# Interface variants of a minibinder against a 4Fe-4S Mo/W bis-MGD-type domain-containing protein

The target was the 4Fe-4S Mo/W bis-MGD-type domain-containing protein from Coriobacteriaceae.

Target sequence: MADTQALQFHCTTCPSECLLDVVIEKDGDVTRVLSVHGNRCQRGAAFAEQETTCPMRILATTVPVTGGDQPLLPVRTKEAIPRALHMQAMELLRATQAVAPVRMGDVVVPDILDSGVDVVASLDIDCER

Starting binder sequence: MKRKYWLVTIVFKKSKQHKQYLFLDEDNDGKLHYVKSPDDPKALLKSKKLAKLVAKIALEMAKDVEIEIEEVER

In silico complex, binder last:
């Protein structure tokens, strides 16, 4: 039996920042948009479909450190990237090593998976002593 | 009644300082993370199977490290 949910979020596709009222139907793993209200253009409806079916999330994990005083460095994407990319991004990050010294905000992987988003250090790590 | 937990630690073989206590961060889709205290609830893994998985992931990533699984009671 299909399940119906009502959601609210702001559309970010234009300066109006419309508050969208979205109704979705979930049938197992399948999600479809039943209605979108509050959008001023078709881009709002497309945004609602993307947000409910293709979520964007910050990826936060750790990578190993070479030449540092600690073995793992916490890293995160500077902005949200499609959750669908997280598995491939994790495969890349598991093969990535940070070279000390590292400062918070330093770019560890630029433009990960051609997403336009950098992966940055969340913490400082000093050189080995 | 005390309960069994498992700690997974990672440290460089050379220095064996700055221990990190590993866990999979469920708030972040199970990504590998750490805390600095063995008493942090996040460090206390609830099954040996999970501890072995965490250790395997860390071993595949890091070089020149020592990874240990320790059973503890709390």
């Amino acid at each position: 039996m299909a399940d119906t949910q009502a959601l609210q979020f702001h559309c970010t596709t234009c300066p109006s920042e419309c508050l969208l009222d979205v109704v979705i139907e979930k049938d197992g793993d399948v999600t479809r948009v039943l209605s979108v209200h509050g959008n001023r253009c078709q881009r709002g409806a497309a945004f609602a479909e993307q947000e409910t079916t293709c979520p964007m999330r910050i990826l936060a994990t750790t990578v190993p450190v070479t030449g540092g005083d600690q073995p793992l460095l916490p890293v995160r994407t500077k902005e949200a990237i499609p959750r669908a990319l997280h598995m491939q991004a994790m495969e890349l990050l598991r093969a990535t090593q940070a070279v000390a010294p590292v400062r918070m905000g330093d770019v560890v992987v630029p433009d990960i998976l051609d997403s336009g988003v950098d992966v940055v250090a969340s913490l400082d790590i000093d050189c080995e002593r | 009644m005390k309960r069994k937990y498992w700690l997974v630690t990672i440290v460089f073989k050379k220095s064996k300082q700055h221990k990190q206590y590993l866990f999979l961060d469920e708030d972040n889709d199970g990504k590998l993370h750490y805390v600095k205290s063995p008493d942090d609830p996040k460090a206390l893994l609830k099954s040996k199977k999970l501890a072995k998985l965490v250790a395997k992931i860390a071993l595949e990533m890091a070089k020149d490290v020592e990874i240990e699984i320790e059973e503890v009671e709390r």

All structures and binding outcomes were computed predictions, and none was measured in the laboratory.

## The binder's strands and neighbouring loops

In the first trial, Ile10Val and Leu59Arg in the binder produced much looser predicted binding than the starting design, which remained the incumbent. Binder Ile10 had rested against target Pro71, whereas binder Leu59, in the helix, had made no stable contact. The variant could not be placed reliably on the target. Shortening the strand residue may have loosened its packing, or the new charge may have disturbed the binder's fold.

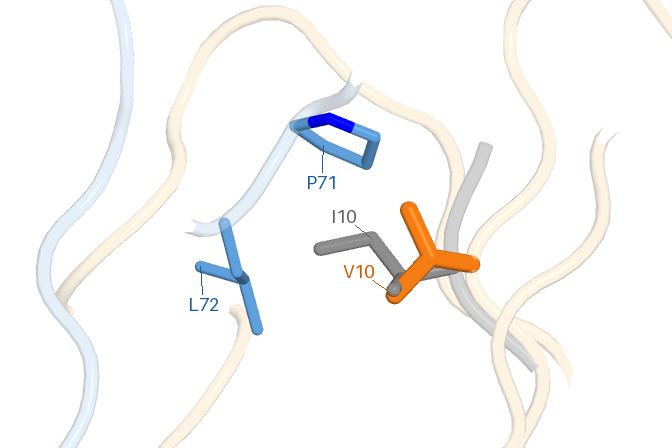
Ile10Val overlaid on the incumbent's pose, with the old side chain gray, the new one orange, and target Pro71 and Leu72 blue. These views use one predicted model apiece and draw its polar contacts as dashes; the text goes by what most predictions agree on, which may be fewer bonds.

The second trial combined Tyr34Ile with Ala62Trp. Relative to the incumbent, predicted affinity was greatly lowered. The ring of Tyr34, on the binder's third strand, had lain against target Thr62, Leu72 and Pro74, while binder Ala62 had grazed target Pro64 from a loop. No dependable complex emerged, and either the lost ring or the bulky tryptophan could have been responsible.

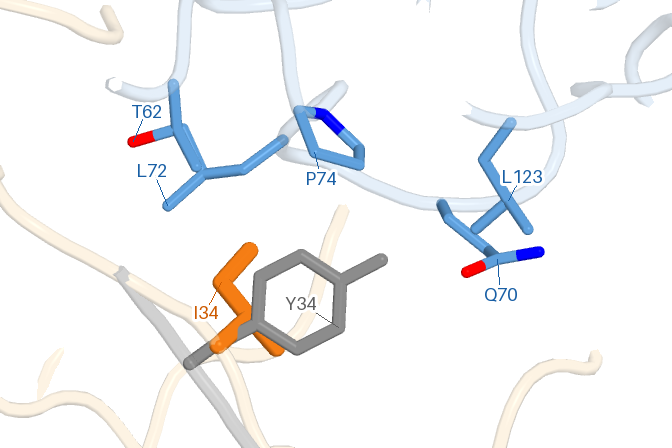
Tyr34Ile overlaid on the incumbent's pose, near target Thr62, Leu72 and Pro74.

As for His18Gly with Tyr34Phe, the pair sharply weakened modelled affinity. Binder His18 had leaned on Asp69 and Gln70 in a target loop, and the variant's position was uncertain. Glycine removed that side chain and probably made the binder's loop more flexible, whereas phenylalanine removed only a hydroxyl, but the trial did not separate their effects.

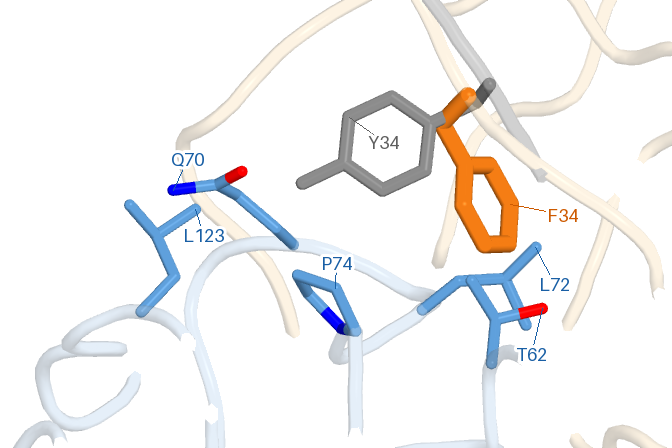
Tyr34Phe superimposed on the incumbent's pose, beside target Thr62, Leu72 and Pro74.

For the Lys31Tyr and Lys63Arg variant, the computed strength of binding persisted at about the incumbent's level, and neither change was kept. Tyrosine on the binder's third strand met target Leu59, Thr61 and Met90, as lysine had, suggesting that this largely nonpolar patch did not require a positive charge. Binder Arg63, like the lysine before it, only brushed target Gln97.

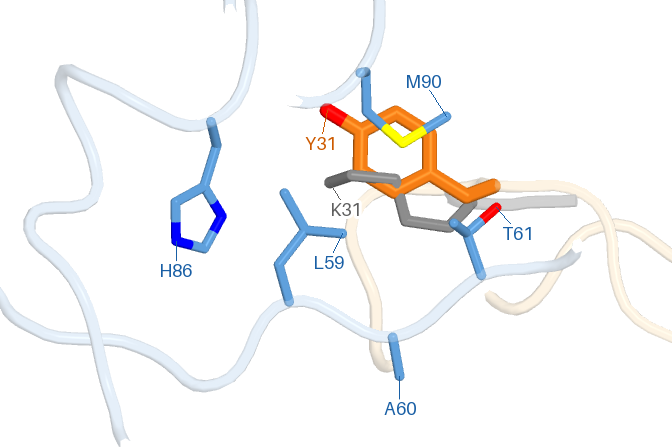
Lys31Tyr with target Leu59, Thr61 and Met90.

Val11Met and Ala62Tyr, when compared with the incumbent, produced far looser predicted binding. Binder Val11 and Ala62 had made only glancing contact with target Pro71 and Pro64, respectively, and the variant found no convincing placement. Such light contacts did not explain the loss, although the larger replacements may have lacked room.

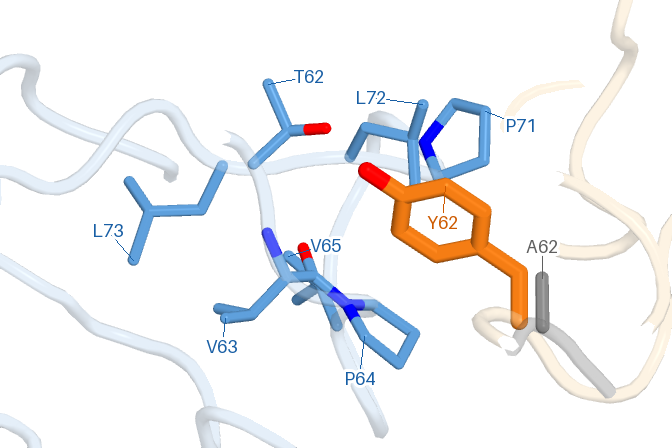
Ala62Tyr overlaid on the incumbent's pose, near target Val63, Pro64 and Val65.

The sixth trial paired His18Arg with Leu32Gly. Expected affinity fell far below the incumbent's. Binder Leu32 had formed a backbone-to-backbone hydrogen bond with Thr62 in a target strand, and binder His18 had adjoined target Asp69 and Gln70. Arginine might have complemented the aspartate, yet no reliable complex formed. Glycine favors strand geometry poorly and may have undermined the backbone pairing.

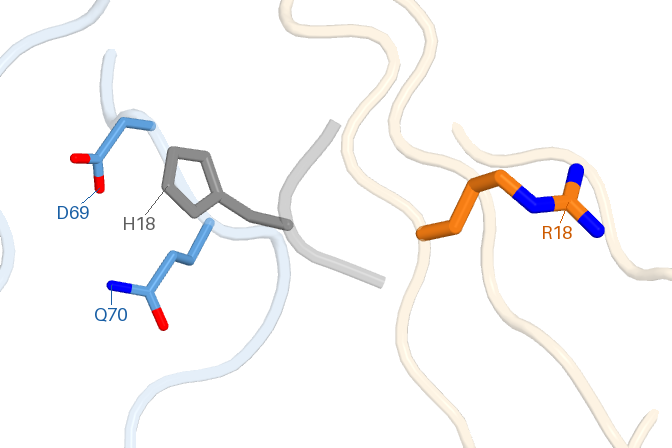
His18Arg superimposed on the incumbent's pose, beside target Asp69 and Gln70.

Together, Gln20Leu and Ala62Tyr severely weakened predicted affinity. Gln20, on the binder's second strand, had sat against target Pro71 and Leu72 and hydrogen-bonded to the latter's backbone. A leucine side chain could not supply that bond, and the binding arrangement was unresolved. Because Ala62Tyr had already accompanied a large loss, the glutamine's own importance remained uncertain.

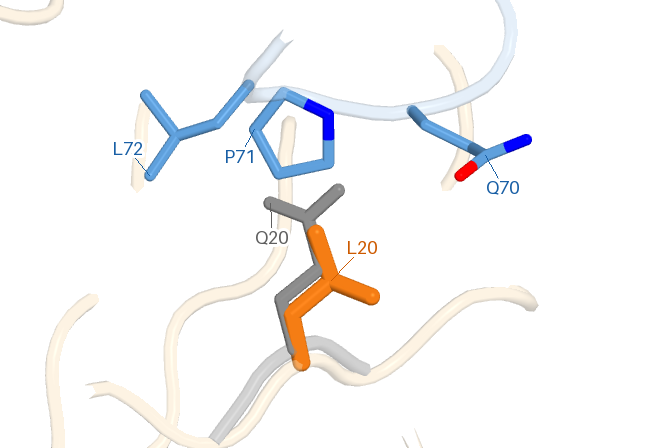
Gln20Leu overlaid on the incumbent's pose, near target Gln70, Pro71 and Leu72.

For the Val11Asn and Leu32Phe variant, modelled binding strength shrank drastically. Binder Val11 had only skimmed target Pro71, and the variant had no trustworthy orientation. Asparagine suits strands less well than valine and may have destabilized the sheet. Phenylalanine could in principle have kept the backbone bond to target Thr62, but its ring may have crowded the surroundings.

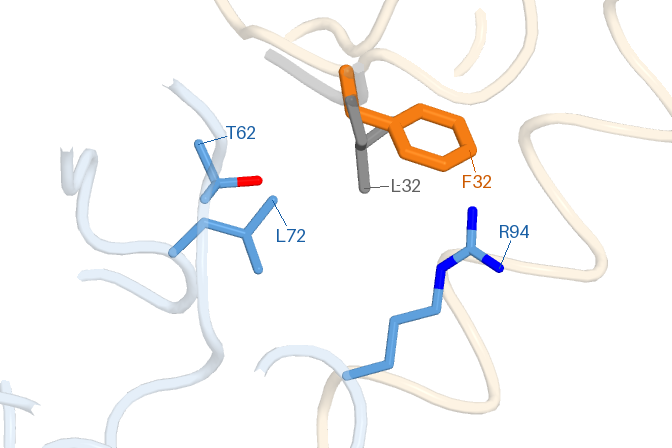
Leu32Phe superimposed on the incumbent's pose, near target Thr62, Leu72 and Arg94.

## Around target Leu72, Pro74 and Arg94

Gln20Met and Tyr34Asn in the binder produced much looser computed binding than the incumbent showed. Both original residues had touched target Leu72, and the variant could not be positioned with confidence. Methionine lacked the amide that had bonded to the target backbone, while asparagine offered little nonpolar surface to target Leu72 and Pro74, so both changes may have contributed.

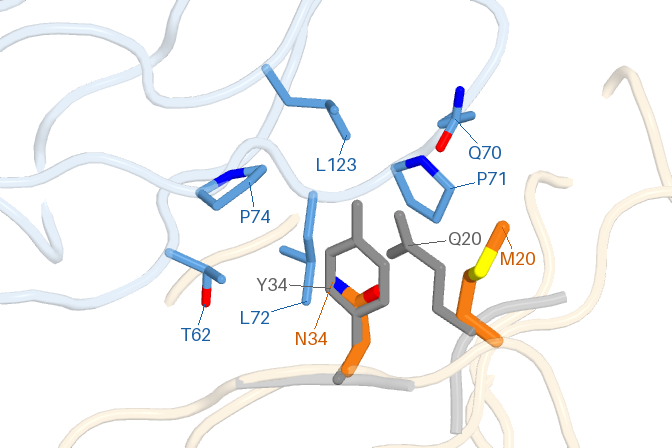
Tyr34Asn and Gln20Met overlaid on the incumbent's pose, with target Thr62, Pro71, Leu72 and Pro74.

The tenth trial combined Asn28Met with Tyr34Phe. Predicted affinity was greatly raised, and this variant became the incumbent. Binder Phe34 retained the contacts with target Thr62, Leu72 and Pro74, possibly without the cost of burying a hydroxyl. Binder Asn28 had grazed target Ile58 and Ala60, whereas methionine made no lasting contact; the backbone of binder Asp29 gained a hydrogen bond to target Arg94. Neither change was isolated, but the result pointed to His18Gly as the likelier liability in the third trial.

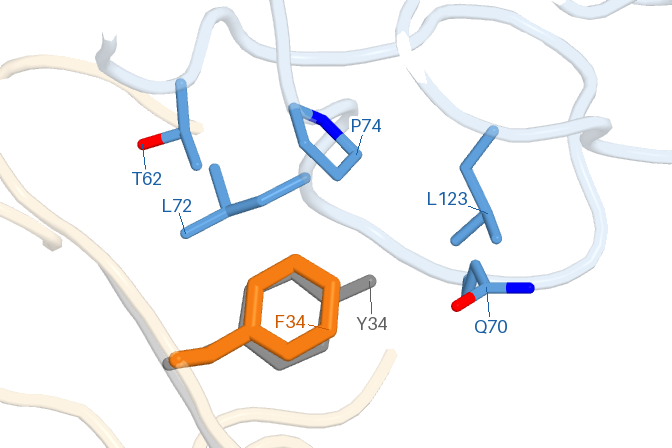
Tyr34Phe with target Thr62, Leu72 and Pro74.

On this new background, Gln17Asn with Met61Ile weakened expected affinity. In the binder's helix, Met61 had lain against target Val63, whereas isoleucine met target Pro64 and Arg94. The shorter loop residue at binder position 17 lost a faint contact with target Asp69. New contacts elsewhere, with target Arg83 and His86, did not compensate, perhaps because branched isoleucine fitted the helix less well than flexible methionine.

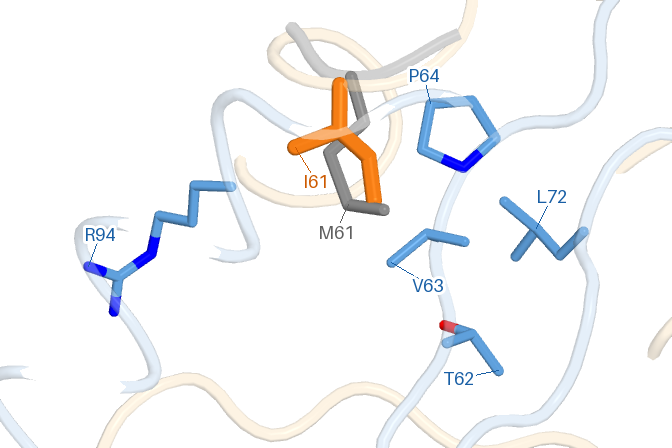
Met61Ile with target Val63, Pro64 and Arg94.

For the His33Asn and Phe34Tyr variant, predicted binding strength shrank sharply. Binder Asn33 kept histidine's hydrogen bond to the backbone of target Ala60, while its packing shifted from that residue to target Thr61. Tyrosine touched the same residues as phenylalanine. The backbone bond to target Arg94 passed from binder Asp29 to Gly30, and binder Ile57 gained contact with that arginine. These modest shifts hardly explained the loss, although a penalty for the restored hydroxyl would agree with the tenth trial.

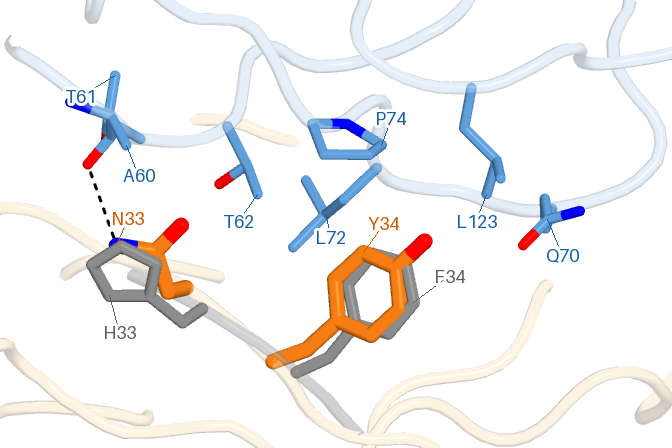
Phe34Tyr and His33Asn with target Ala60, Thr61, Leu72 and Pro74.

## The strand pairing and its flanking contacts

Gly30Tyr and Leu32Tyr, when compared with the incumbent, produced far looser modelled binding. Binder Gly30 had lightly touched target Met90 and Arg94, close to the backbone pairing of binder Leu32 with target Thr62. No credible complex was obtained. The added rings may have obstructed the close approach of the strands, consistent with the earlier Leu32Phe variant.

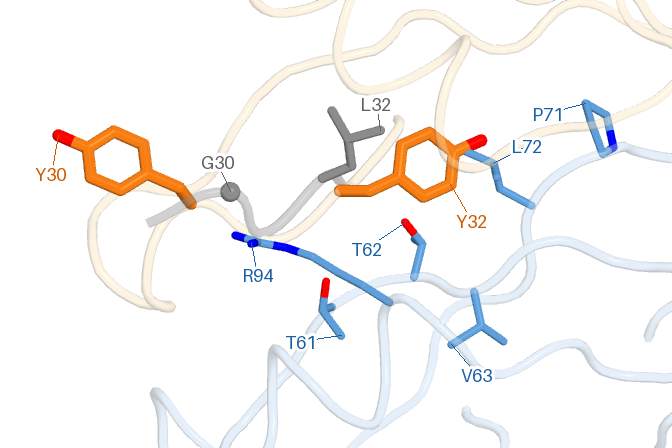
Leu32Tyr and Gly30Tyr overlaid on the incumbent's pose, near target Thr61, Thr62 and Arg94.

The next trial joined Phe12Asn to His33Asn. Relative to the incumbent, computed affinity was lowered. Phe12, on the binder's first strand, had covered target Asp69, Gln70 and Pro71; asparagine kept the latter two and hydrogen-bonded to the backbone of target Gly68. Binder Asn33 here lost the bond to target Ala60 and merely grazed target Thr62, and binder Asp29 lost its bond to target Arg94. The new contacts, including those with target Glu128, apparently could not offset these losses.

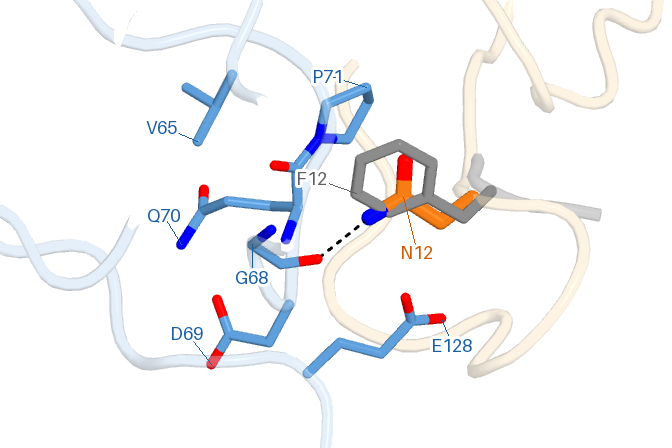
Phe12Asn with target Gly68, Asp69, Gln70 and Pro71.

As for Ser15Asn with Lys31Arg, the pair weakened predicted affinity. Binder Lys31 had rested on target Thr61 and Met90 in the incumbent; arginine instead met target Leu59 and Met90 and hydrogen-bonded to target His86. Binder Asn15 brushed target Asp69 and Arg129, where serine had made no stable contact. The contacts gave no clear explanation, though arginine's broad charged group may have suited the patch poorly.

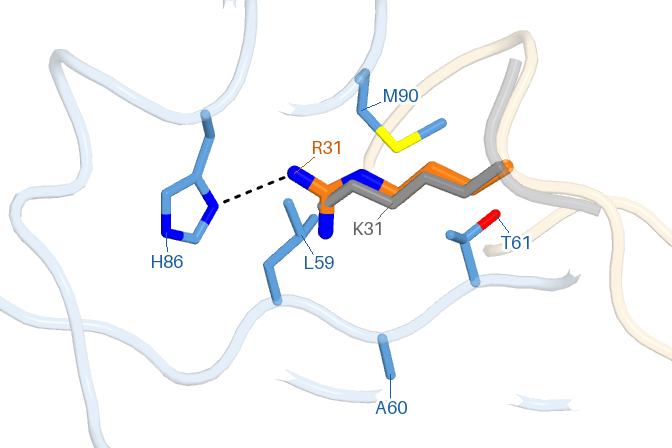
Lys31Arg with target Leu59, His86 and Met90.

For the Lys31Ala and His33Asn variant, modelled binding strength grew, and both changes entered the incumbent. Binder Ala31 still reached target Thr61 and Met90, while binder Asn33 kept the bond to the backbone of target Ala60 and lay against target Thr61. Binder Met28 now settled on target Leu59 and Ala60, and binder Asp29 gained a hydrogen bond to target His86 while losing that to target Arg94. Binder Gln20 lost its packing against target Pro71. Since His33Asn had also appeared in two poorer variants, removing the long, charged lysine may have been what helped, although alanine was never tested alone.

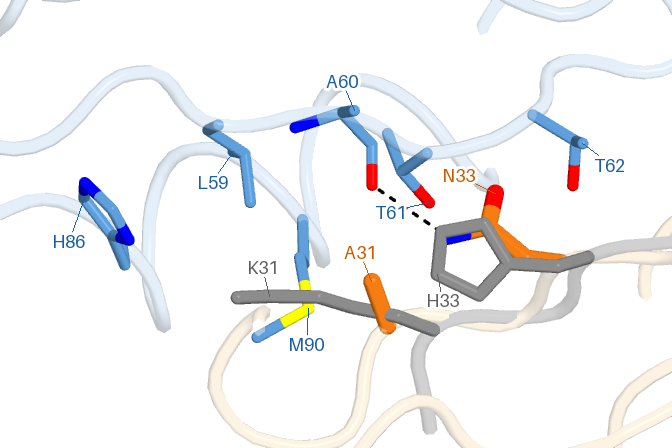
Lys31Ala and His33Asn with target Leu59, Ala60, Thr61 and Met90.

## The binder's second strand and helix

Gln20Thr and Leu22Trp in the binder produced much looser predicted binding than the new incumbent showed. Binder Gln20 had hydrogen-bonded to target Gln70 and the backbone of target Leu72, a residue that binder Leu22 only skimmed. The variant's placement was unreliable. Threonine was probably too short to reproduce those bonds, and tryptophan may have been too large.

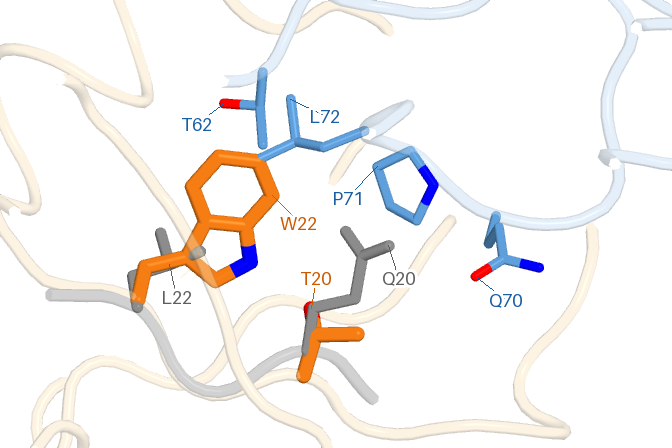
Gln20Thr and Leu22Trp overlaid on the incumbent's pose, near target Gln70, Pro71 and Leu72.

Another trial combined Gln20Phe with Ile57Glu. Expected affinity was lowered far below the incumbent's, and no well-defined complex resulted. Phenylalanine could not make glutamine's hydrogen bonds. Ile57, in the binder's helix, had lain against target Arg94; glutamate might have paired with that charge, but it also gave up nonpolar surface. Either change could have accounted for the loss.

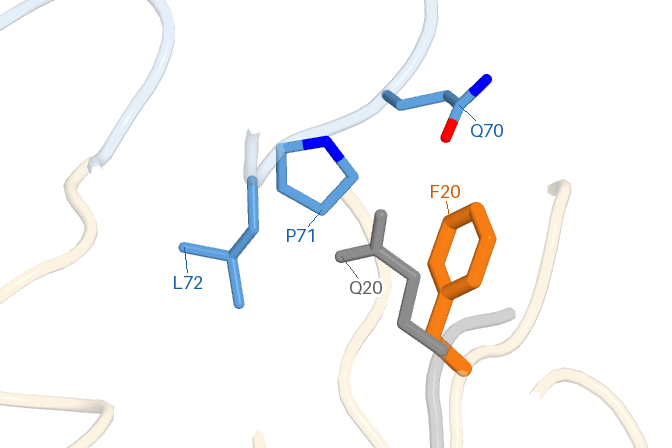
Gln20Phe with target Gln70, Pro71 and Leu72.

## The interface as a whole

The best design carried Asn28Met, Lys31Ala, His33Asn and Tyr34Phe. It was predicted to bind far better than the starting design, with a confidently modelled interface.

Final binder sequence: MKRKYWLVTIVFKKSKQHKQYLFLDEDMDGALNFVKSPDDPKALLKSKKLAKLVAKIALEMAKDVEIEIEEVER

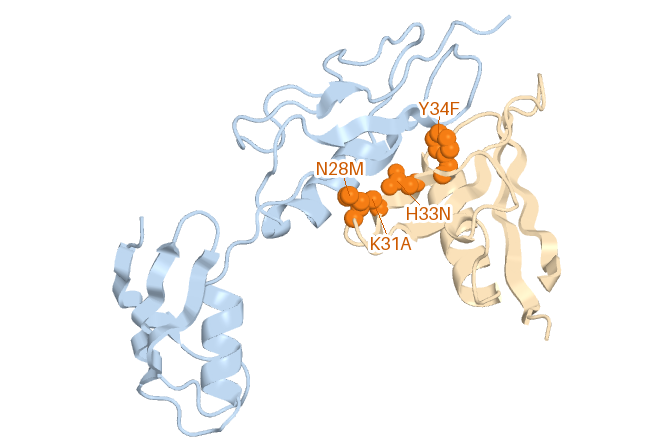
The whole final complex, with the target pale blue, the binder pale orange and the side chains differing from the start as orange spheres.

The predictions favored a binder whose third strand paired with target Thr62 through the backbone of Leu32. Along that strand, they preferred phenylalanine at position 34, against target Leu72 and Pro74, and a small alanine at 31, against target Thr61 and Met90, combined with a hydrogen-bonding asparagine at 33. In the adjacent binder loop, nonpolar Met28 covered target Leu59 and Ala60, and acidic Asp29 formed a salt bridge with target Arg83.

The target stretch from Asp69 to Leu72 was best served by the binder's hydrophobic Ile10 and Val65, the rings of Phe12 and His18, and the amide of Gln20, every replacement of which accompanied a large predicted loss. Binder Ile57 and Met61 supplied nonpolar surface against target Arg94, and binder Lys14 paired with target Glu128.

The predictions disfavored variants with bulky aromatics at binder positions 22, 30, 32 or 62, glycine at 18 or 32, arginine at 18 or 31, or no ring at 34. Because every trial made two changes, these preferences for individual positions remained inferences.